# Nanobody substitutions against the LexA repressor

The target is the bacterial LexA repressor.

Target sequence: MEPLTERQQQVLDFITTYLDTHGCPPTQREISEHINAKGTVTAIRHLNALESKGYIQRREGSSRSIVVAGRGTGSVSVPIVGKVRAGQPTLAVEEIEGYCSLDKSWVPDKGCFFLRVVGESMIEDHILDGDLALIRPQVTADDGDIVVAMIEDEATLKRFYRDENLGCVILKPSNPAYPELVVAPEDVTIIGKLLKTVRNYS

Starting nanobody, numbered sequentially along the chain: EVQLVESGGGLVQPGGSLRLSCVGSGRTFNDFARGWYRQAPGQEPEFLARISSRFRTYYADSVKGRFTISRDLAKSTVYLQMDYLKPEDTAVYYCNAIRYESDSLAWGQGTQVTVSS

All structures and binding effects described here are computed, not measured.

## Round 1

Ser52Gly + Arg54Leu + Tyr100Arg + Leu105Tyr scores far below the reference, which is the starting design. In the reference, CDR2 residues Ser52 and Arg54 form a hydrogen bond with target Glu152 and a salt bridge with Asp153, respectively. In CDR3, Tyr100 lies against target Glu154 and Leu181, and Leu105 against Tyr178 and Pro179. The variant cannot be placed reliably, so its contacts are unknown.

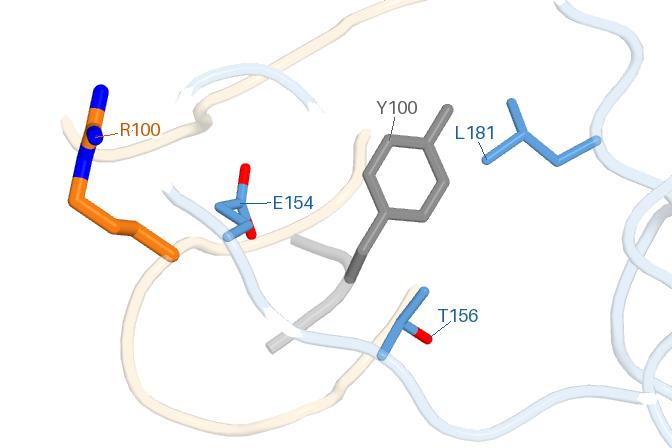
Tyr100Arg, overlaid on the reference pose, near target Glu154, Thr156 and Leu181, with the old side chain gray, the new one orange and target residues blue. Here and below, any dashes link polar atoms that lie close in one sampled model; the text follows the consensus of the predictions, so the two can differ.

## Round 2

With Tyr58Ser + Arg99Ser, the modelled interface deteriorates sharply. Tyr58 in CDR2 only grazes target Glu152 and Asp187, and serine makes no lasting contact. In CDR3, Ser99 hydrogen-bonds to target Glu154, against which arginine rested. That bond may not compensate for removing a large ring and a positive charge beside an acidic surface.

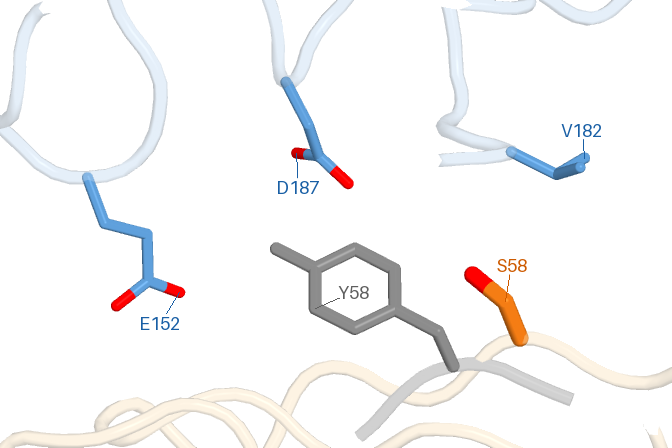
Tyr58Ser with target Glu152, Val182 and Asp187.

## Round 3

Arg56Tyr + Tyr100Thr + Glu101Asp + Asp103Leu underperforms heavily in silico and yields no dependable pose. In the reference, CDR2 Arg56 pairs with target Glu152 and Asp187, while the backbones of Tyr100 and Glu101 hydrogen-bond to target Glu154. Asp103 in CDR3 forms a salt bridge with target Lys158 and hydrogen bonds with Glu120 and Ser121. Leucine cannot supply these polar interactions, though its effect is not isolated.

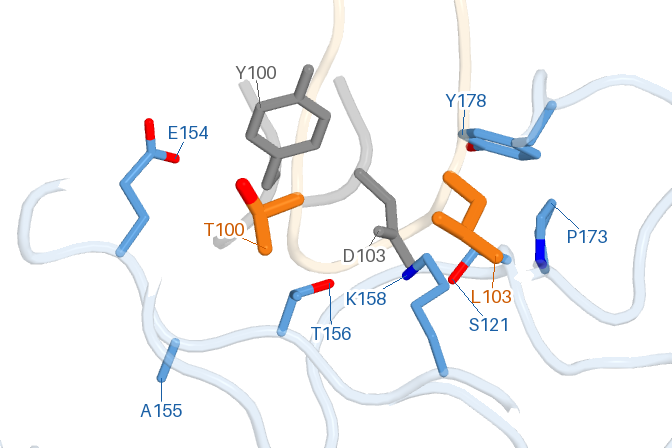
Asp103Leu and Tyr100Thr, overlaid on the reference pose, near target Ser121, Glu154, Thr156 and Lys158.

## Round 4

Ser52Tyr + Arg56Lys falls far below the reference. Tyr52 contacts target Ile151 and Glu152 but lacks serine's hydrogen bond. Lys56 keeps the salt bridge to target Asp187 and loses the one to Glu152. Binder residues 53 and 54 gain hydrogen bonds to Glu152, so the contacts do not readily explain so large a drop.

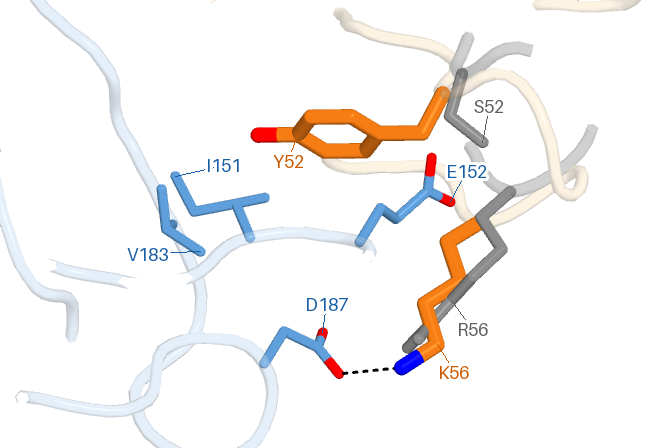
Ser52Tyr and Arg56Lys with target Ile151, Glu152 and Asp187.

## Round 5

Ser102Thr outperforms the reference in silico and replaces it. This CDR3 serine only brushes target Val118 and Gly119, whereas threonine packs against Val118, plausibly through its extra methyl group. The close approach of like charges between binder Glu101 and target Glu154 also disappears, which may contribute.

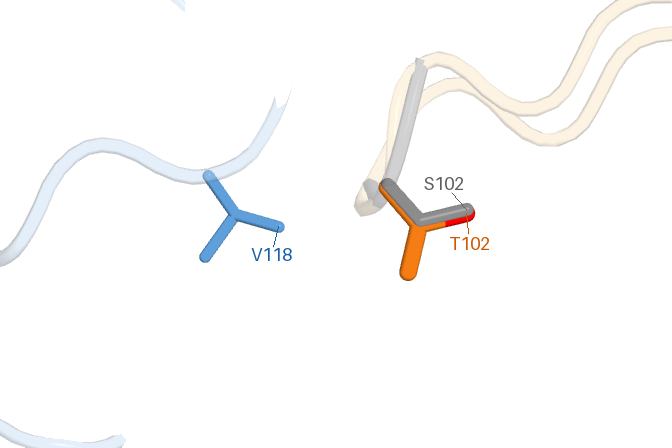
Ser102Thr with target Val118.

## Round 6

Under Leu105Asn, the modelled interface deteriorates markedly. Asparagine keeps the contact with target Tyr178 and hydrogen-bonds to the Ala177 backbone, but gives up Pro179. Binder Arg50 also loses target Leu181, and Thr102 loses Val118. Binder Tyr37, Ser53 and Tyr58 gain hydrogen bonds, which suggests that the lost nonpolar packing outweighs added polar contacts in this background.

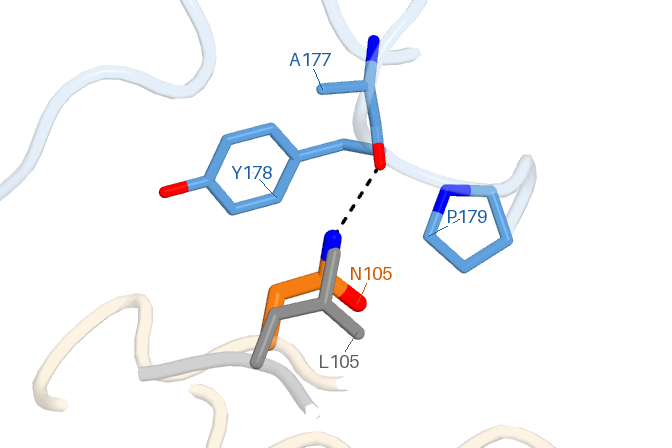
Leu105Asn with target Ala177, Tyr178 and Pro179.

## Round 7

Arg56Lys + Leu105Thr scores far below the reference. Lysine preserves arginine's salt bridge to target Asp187, while the shorter Thr105 touches target Tyr178 but not Pro179. Binder Thr102 again loses target Val118. New contacts from binder Tyr37, Ile98 and Tyr100 do not rescue the variant, and neither substitution can be singled out.

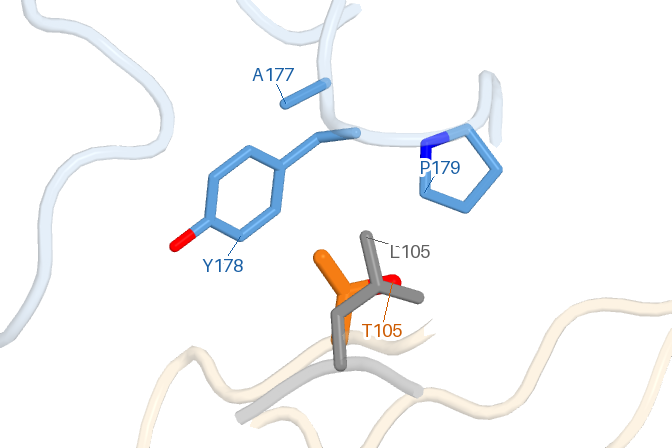
Leu105Thr with target Ala177, Tyr178 and Pro179.

## Round 8

Arg54Pro + Tyr58Gly + Tyr100His + Asp103Asn underperforms by a wide margin in silico, and its placement is uncertain. The substitutions remove the charges that pair with target Asp153 and Lys158, strip the ring lying along target Val182 to Ala184, and shrink the ring against Leu181. Proline and glycine may also disturb the shape of CDR2.

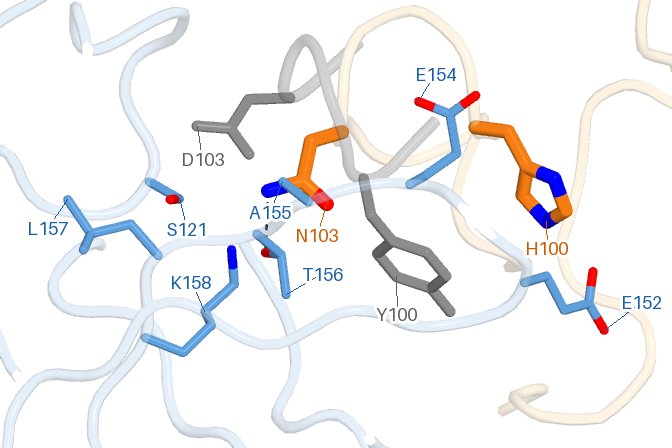
Asp103Asn and Tyr100His with target Ser121, Glu154, Thr156 and Lys158.

## Round 9

For Tyr100Arg + Glu101Asn, the modelled interface deteriorates severely, and no reliable pose emerges. Both original residues lie against target Glu154 and bond to it through their backbones. A more positive CDR3 might seem suited to that glutamate, but arginine is probably a poor replacement for the ring beside target Leu181.

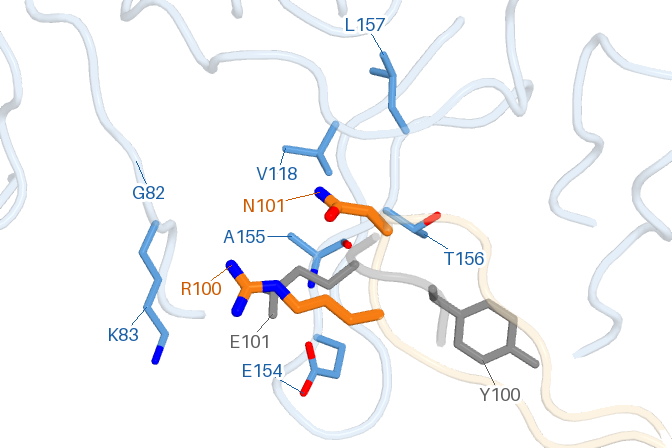
Tyr100Arg and Glu101Asn with target Val118, Glu154 and Thr156.

## Round 10

Glu101Trp scores far below the reference. Tryptophan reaches target Leu115 and Ala155, but the position loses both its backbone hydrogen bond and its packing with target Glu154. Binder Ser52 gains contact with target Glu152, while Arg50 loses Leu181. The bulky ring may gain hydrophobic contact at the cost of pulling CDR3 away from the target strand.

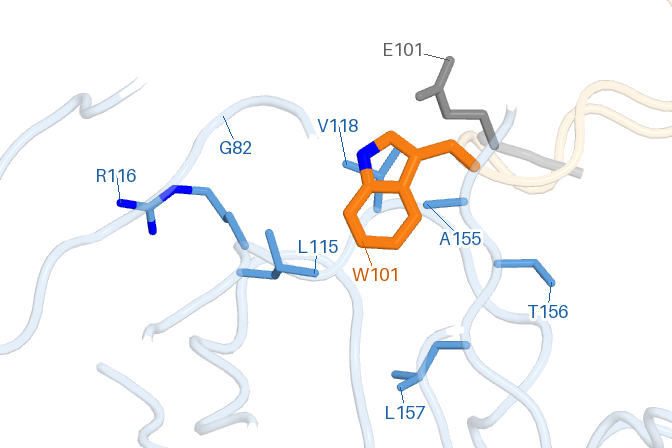
Glu101Trp with target Leu115, Val118 and Ala155.

## Round 11

Tyr100Arg + Thr102Ile underperforms greatly in silico. Isoleucine could in principle pack against target Val118 as threonine does, but no trustworthy pose is available to show it. Every variant so far with Arg100 has lacked one, which implicates the loss of tyrosine against target Glu154 and Leu181 without proving it.

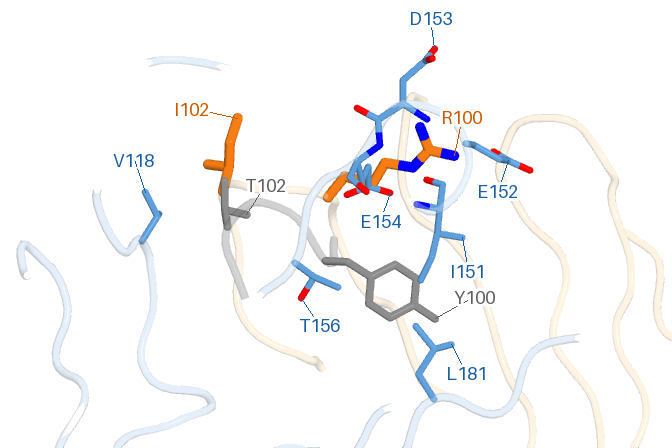
Tyr100Arg and Thr102Ile, overlaid on the reference pose, near target Val118, Glu154 and Leu181.

## Round 12

With Phe29Ile + Ser53Lys, the modelled interface improves, and the variant becomes the reference. Position 29 in CDR1 has no persistent target contact in either form. In CDR2, Ser53 only skims target Glu152, whereas Lys53 forms salt bridges with Asp153 and Glu154. Binder Tyr100 gains target Ile151, although Glu101 again sits close to the like-charged Glu154. Charge pairing is a plausible explanation, but the two substitutions are not separated.

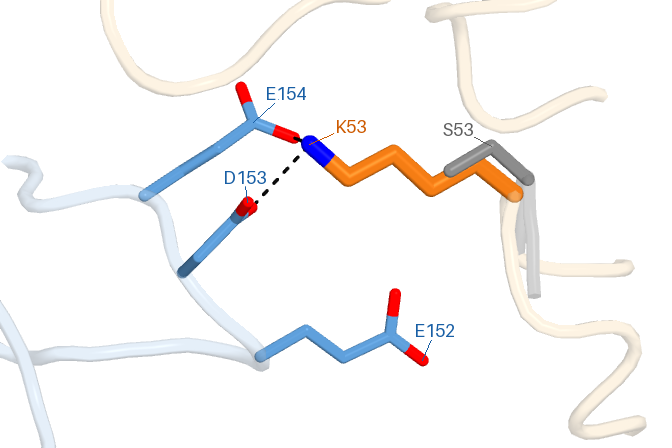
Ser53Lys with target Glu152, Asp153 and Glu154.

## Round 13

Tyr58Ile scores about level with the reference and is not carried forward. Isoleucine trades tyrosine's hydrogen bond to target Asp187 for packing along Val182, Val183 and Ala184. Binder Phe47 gains target Val182, while Arg50 loses Leu181 and Thr102 loses Val118. The gains and losses appear to balance, suggesting that a sizeable nonpolar side chain suffices here.

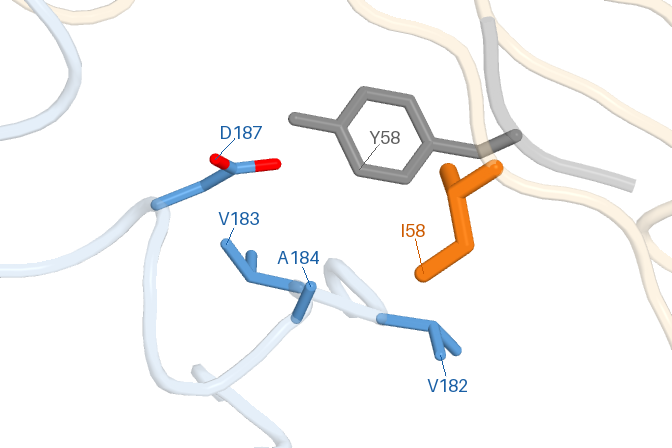
Tyr58Ile with target Val182, Val183, Ala184 and Asp187.

## Round 14

Ala33Ser + Arg34Met + Ile98Tyr + Leu105Asn outperforms the reference in silico, and all four are carried forward. CDR1 positions 33 and 34 make no steady target contact before or after. In CDR3, Ile98 scarcely reaches target Tyr178, whereas Tyr98 packs against Tyr178 and Leu181 and hydrogen-bonds to Lys158. Asn105 again trades target Pro179 for a bond to the Ala177 backbone.

Binder Tyr37, Phe47 and Lys53 gain contacts, while Arg50 and Tyr100 each lose a hydrogen bond and Thr102 loses target Val118. Because Leu105Asn alone was strongly unfavorable in round 6, its effect may depend on context, with Tyr98 perhaps replacing the packing that leucine supplied.

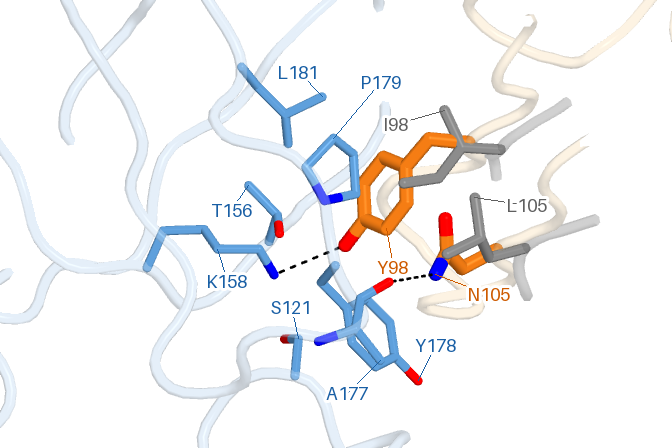
Leu105Asn and Ile98Tyr with target Lys158, Ala177, Tyr178, Pro179 and Leu181.

## Round 15

Ser52Ile + Lys53Arg + Tyr98Gly + Asp103Asn scores far below the reference and has no well-defined pose. Arg53 retains the positive charge that faced target Glu154, but Ile52 lacks the hydroxyl for bonding to target Glu152. Gly98 removes the ring against target Tyr178 and Leu181, and Asn103 is uncharged. Both binder partners of target Lys158 thus change at once, a possible cause.

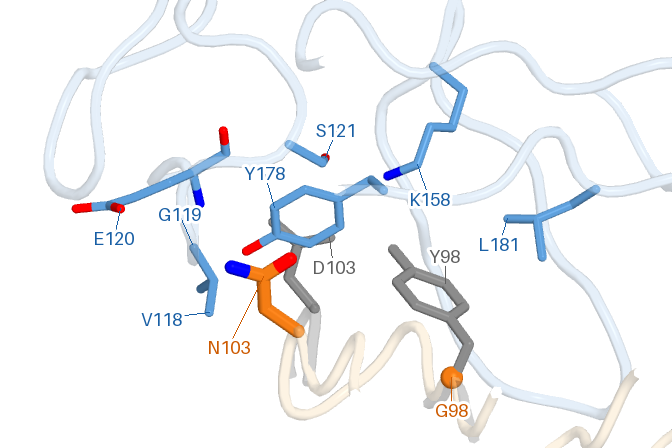
Asp103Asn and Tyr98Gly, overlaid on the reference pose, near target Ser121, Lys158, Tyr178 and Leu181.

## Round 16

After Ser52Arg + Tyr100Arg, the modelled interface deteriorates steeply, leaving the pose unresolved. In the reference, Ser52 hydrogen-bonds to target Glu152, and Tyr100 fits against Ile151, Glu154, Thr156 and Leu181. Although both sites border acidic residues, fit appears to matter more than added positive charge.

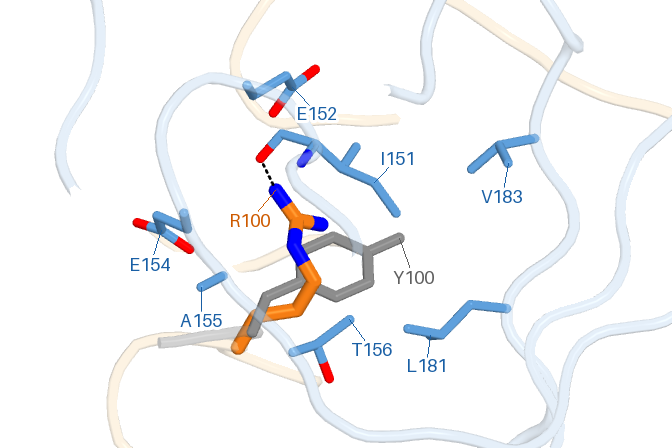
Tyr100Arg with target Ile151, Glu154, Thr156 and Leu181.

## Round 17

Lys53Tyr + Arg56Thr + Tyr98Trp + Tyr100Gln underperforms substantially in silico. CDR2 loses its salt bridges from position 53 to target Glu154 and from 56 to Glu186 and Asp187. Trp98 packs more widely but lacks the hydrogen bond to target Lys158. Gln100 bonds to target Val118 and Thr156 while leaving Ile151, Glu154 and Leu181, and binder Glu101 also lets go of Glu154. These losses probably act together.

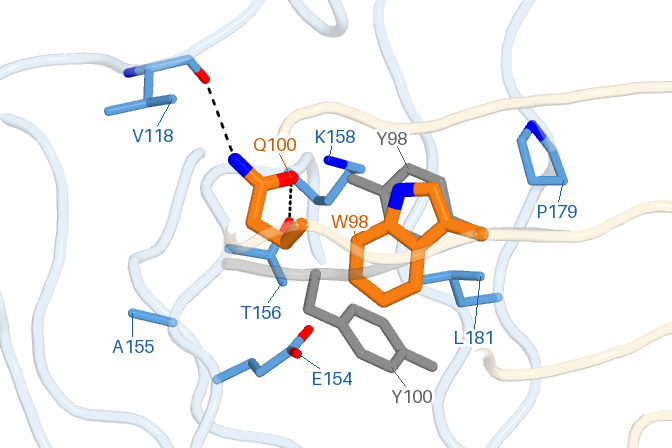
Tyr100Gln and Tyr98Trp with target Val118, Thr156, Lys158, Pro179 and Leu181.

## Round 18

Arg54Tyr + Tyr98Leu + Tyr100Lys + Asp103Glu scores far below the reference. Lys100 keeps tyrosine's contacts and adds a salt bridge to target Glu154, while Glu103 preserves and extends aspartate's network. However, Tyr54 replaces the salt bridge to target Asp153 with a hydrogen bond, Leu98 loses target Lys158 and Tyr178, and binder Lys53 loses Glu152 and Glu154. The weakened CDR2 charge pairing and the smaller residue at 98 may outweigh the gains.

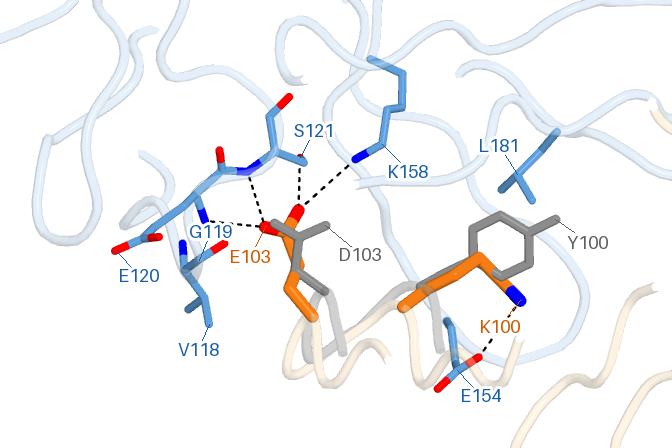
Asp103Glu and Tyr100Lys with target Ser121, Glu154, Lys158 and Leu181.

## Final design and target preferences

The best design comes from round 14 and carries Phe29Ile + Ala33Ser + Arg34Met + Ser53Lys + Ile98Tyr + Ser102Thr + Leu105Asn. It scores far above the starting design, with a confidently predicted interface.

Final sequence: EVQLVESGGGLVQPGGSLRLSCVGSGRTINDFSMGWYRQAPGQEPEFLARISKRFRTYYADSVKGRFTISRDLAKSTVYLQMDYLKPEDTAVYYCNAYRYETDSNAWGQGTQVTVSS

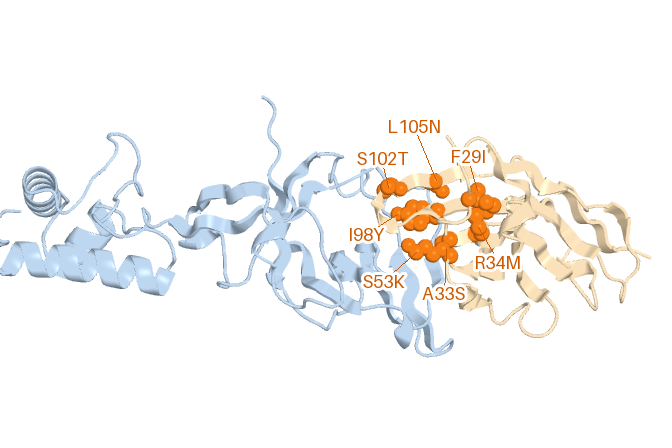
The final complex, with the target pale blue, the binder pale orange and side chains that differ from the start as orange spheres.

The predictions favor a positively charged CDR2 facing the target's acidic residues: Lys53 at Glu154, Arg54 at Asp153, and Arg56 at Glu186 and Asp187. They also favor a small hydroxyl at binder position 52 for target Glu152, and tyrosine or isoleucine at 58 along target Val182 to Ala184.

In CDR3, the favored pattern places Tyr98 against target Tyr178 and Leu181, with a hydrogen bond to Lys158, and Tyr100 against Ile151, Thr156 and Leu181. The binder backbone at 100 and 101 bonds to target Glu154, while Asp103 links target Lys158 with the loop at Glu120 and Ser121. Threonine at 102 is preferred to serine, although its contact with target Val118 does not persist. Framework Tyr37 and Trp107 cover target Pro179.

The predictions argue against tryptophan at binder position 101 and against replacing Leu105 with asparagine on its own. Every variant altering Ser52, Arg54, Arg56, Tyr100 or Asp103 also scores far lower, though always alongside other substitutions. Added charges or hydrogen bonds are generally not favored when they displace established packing.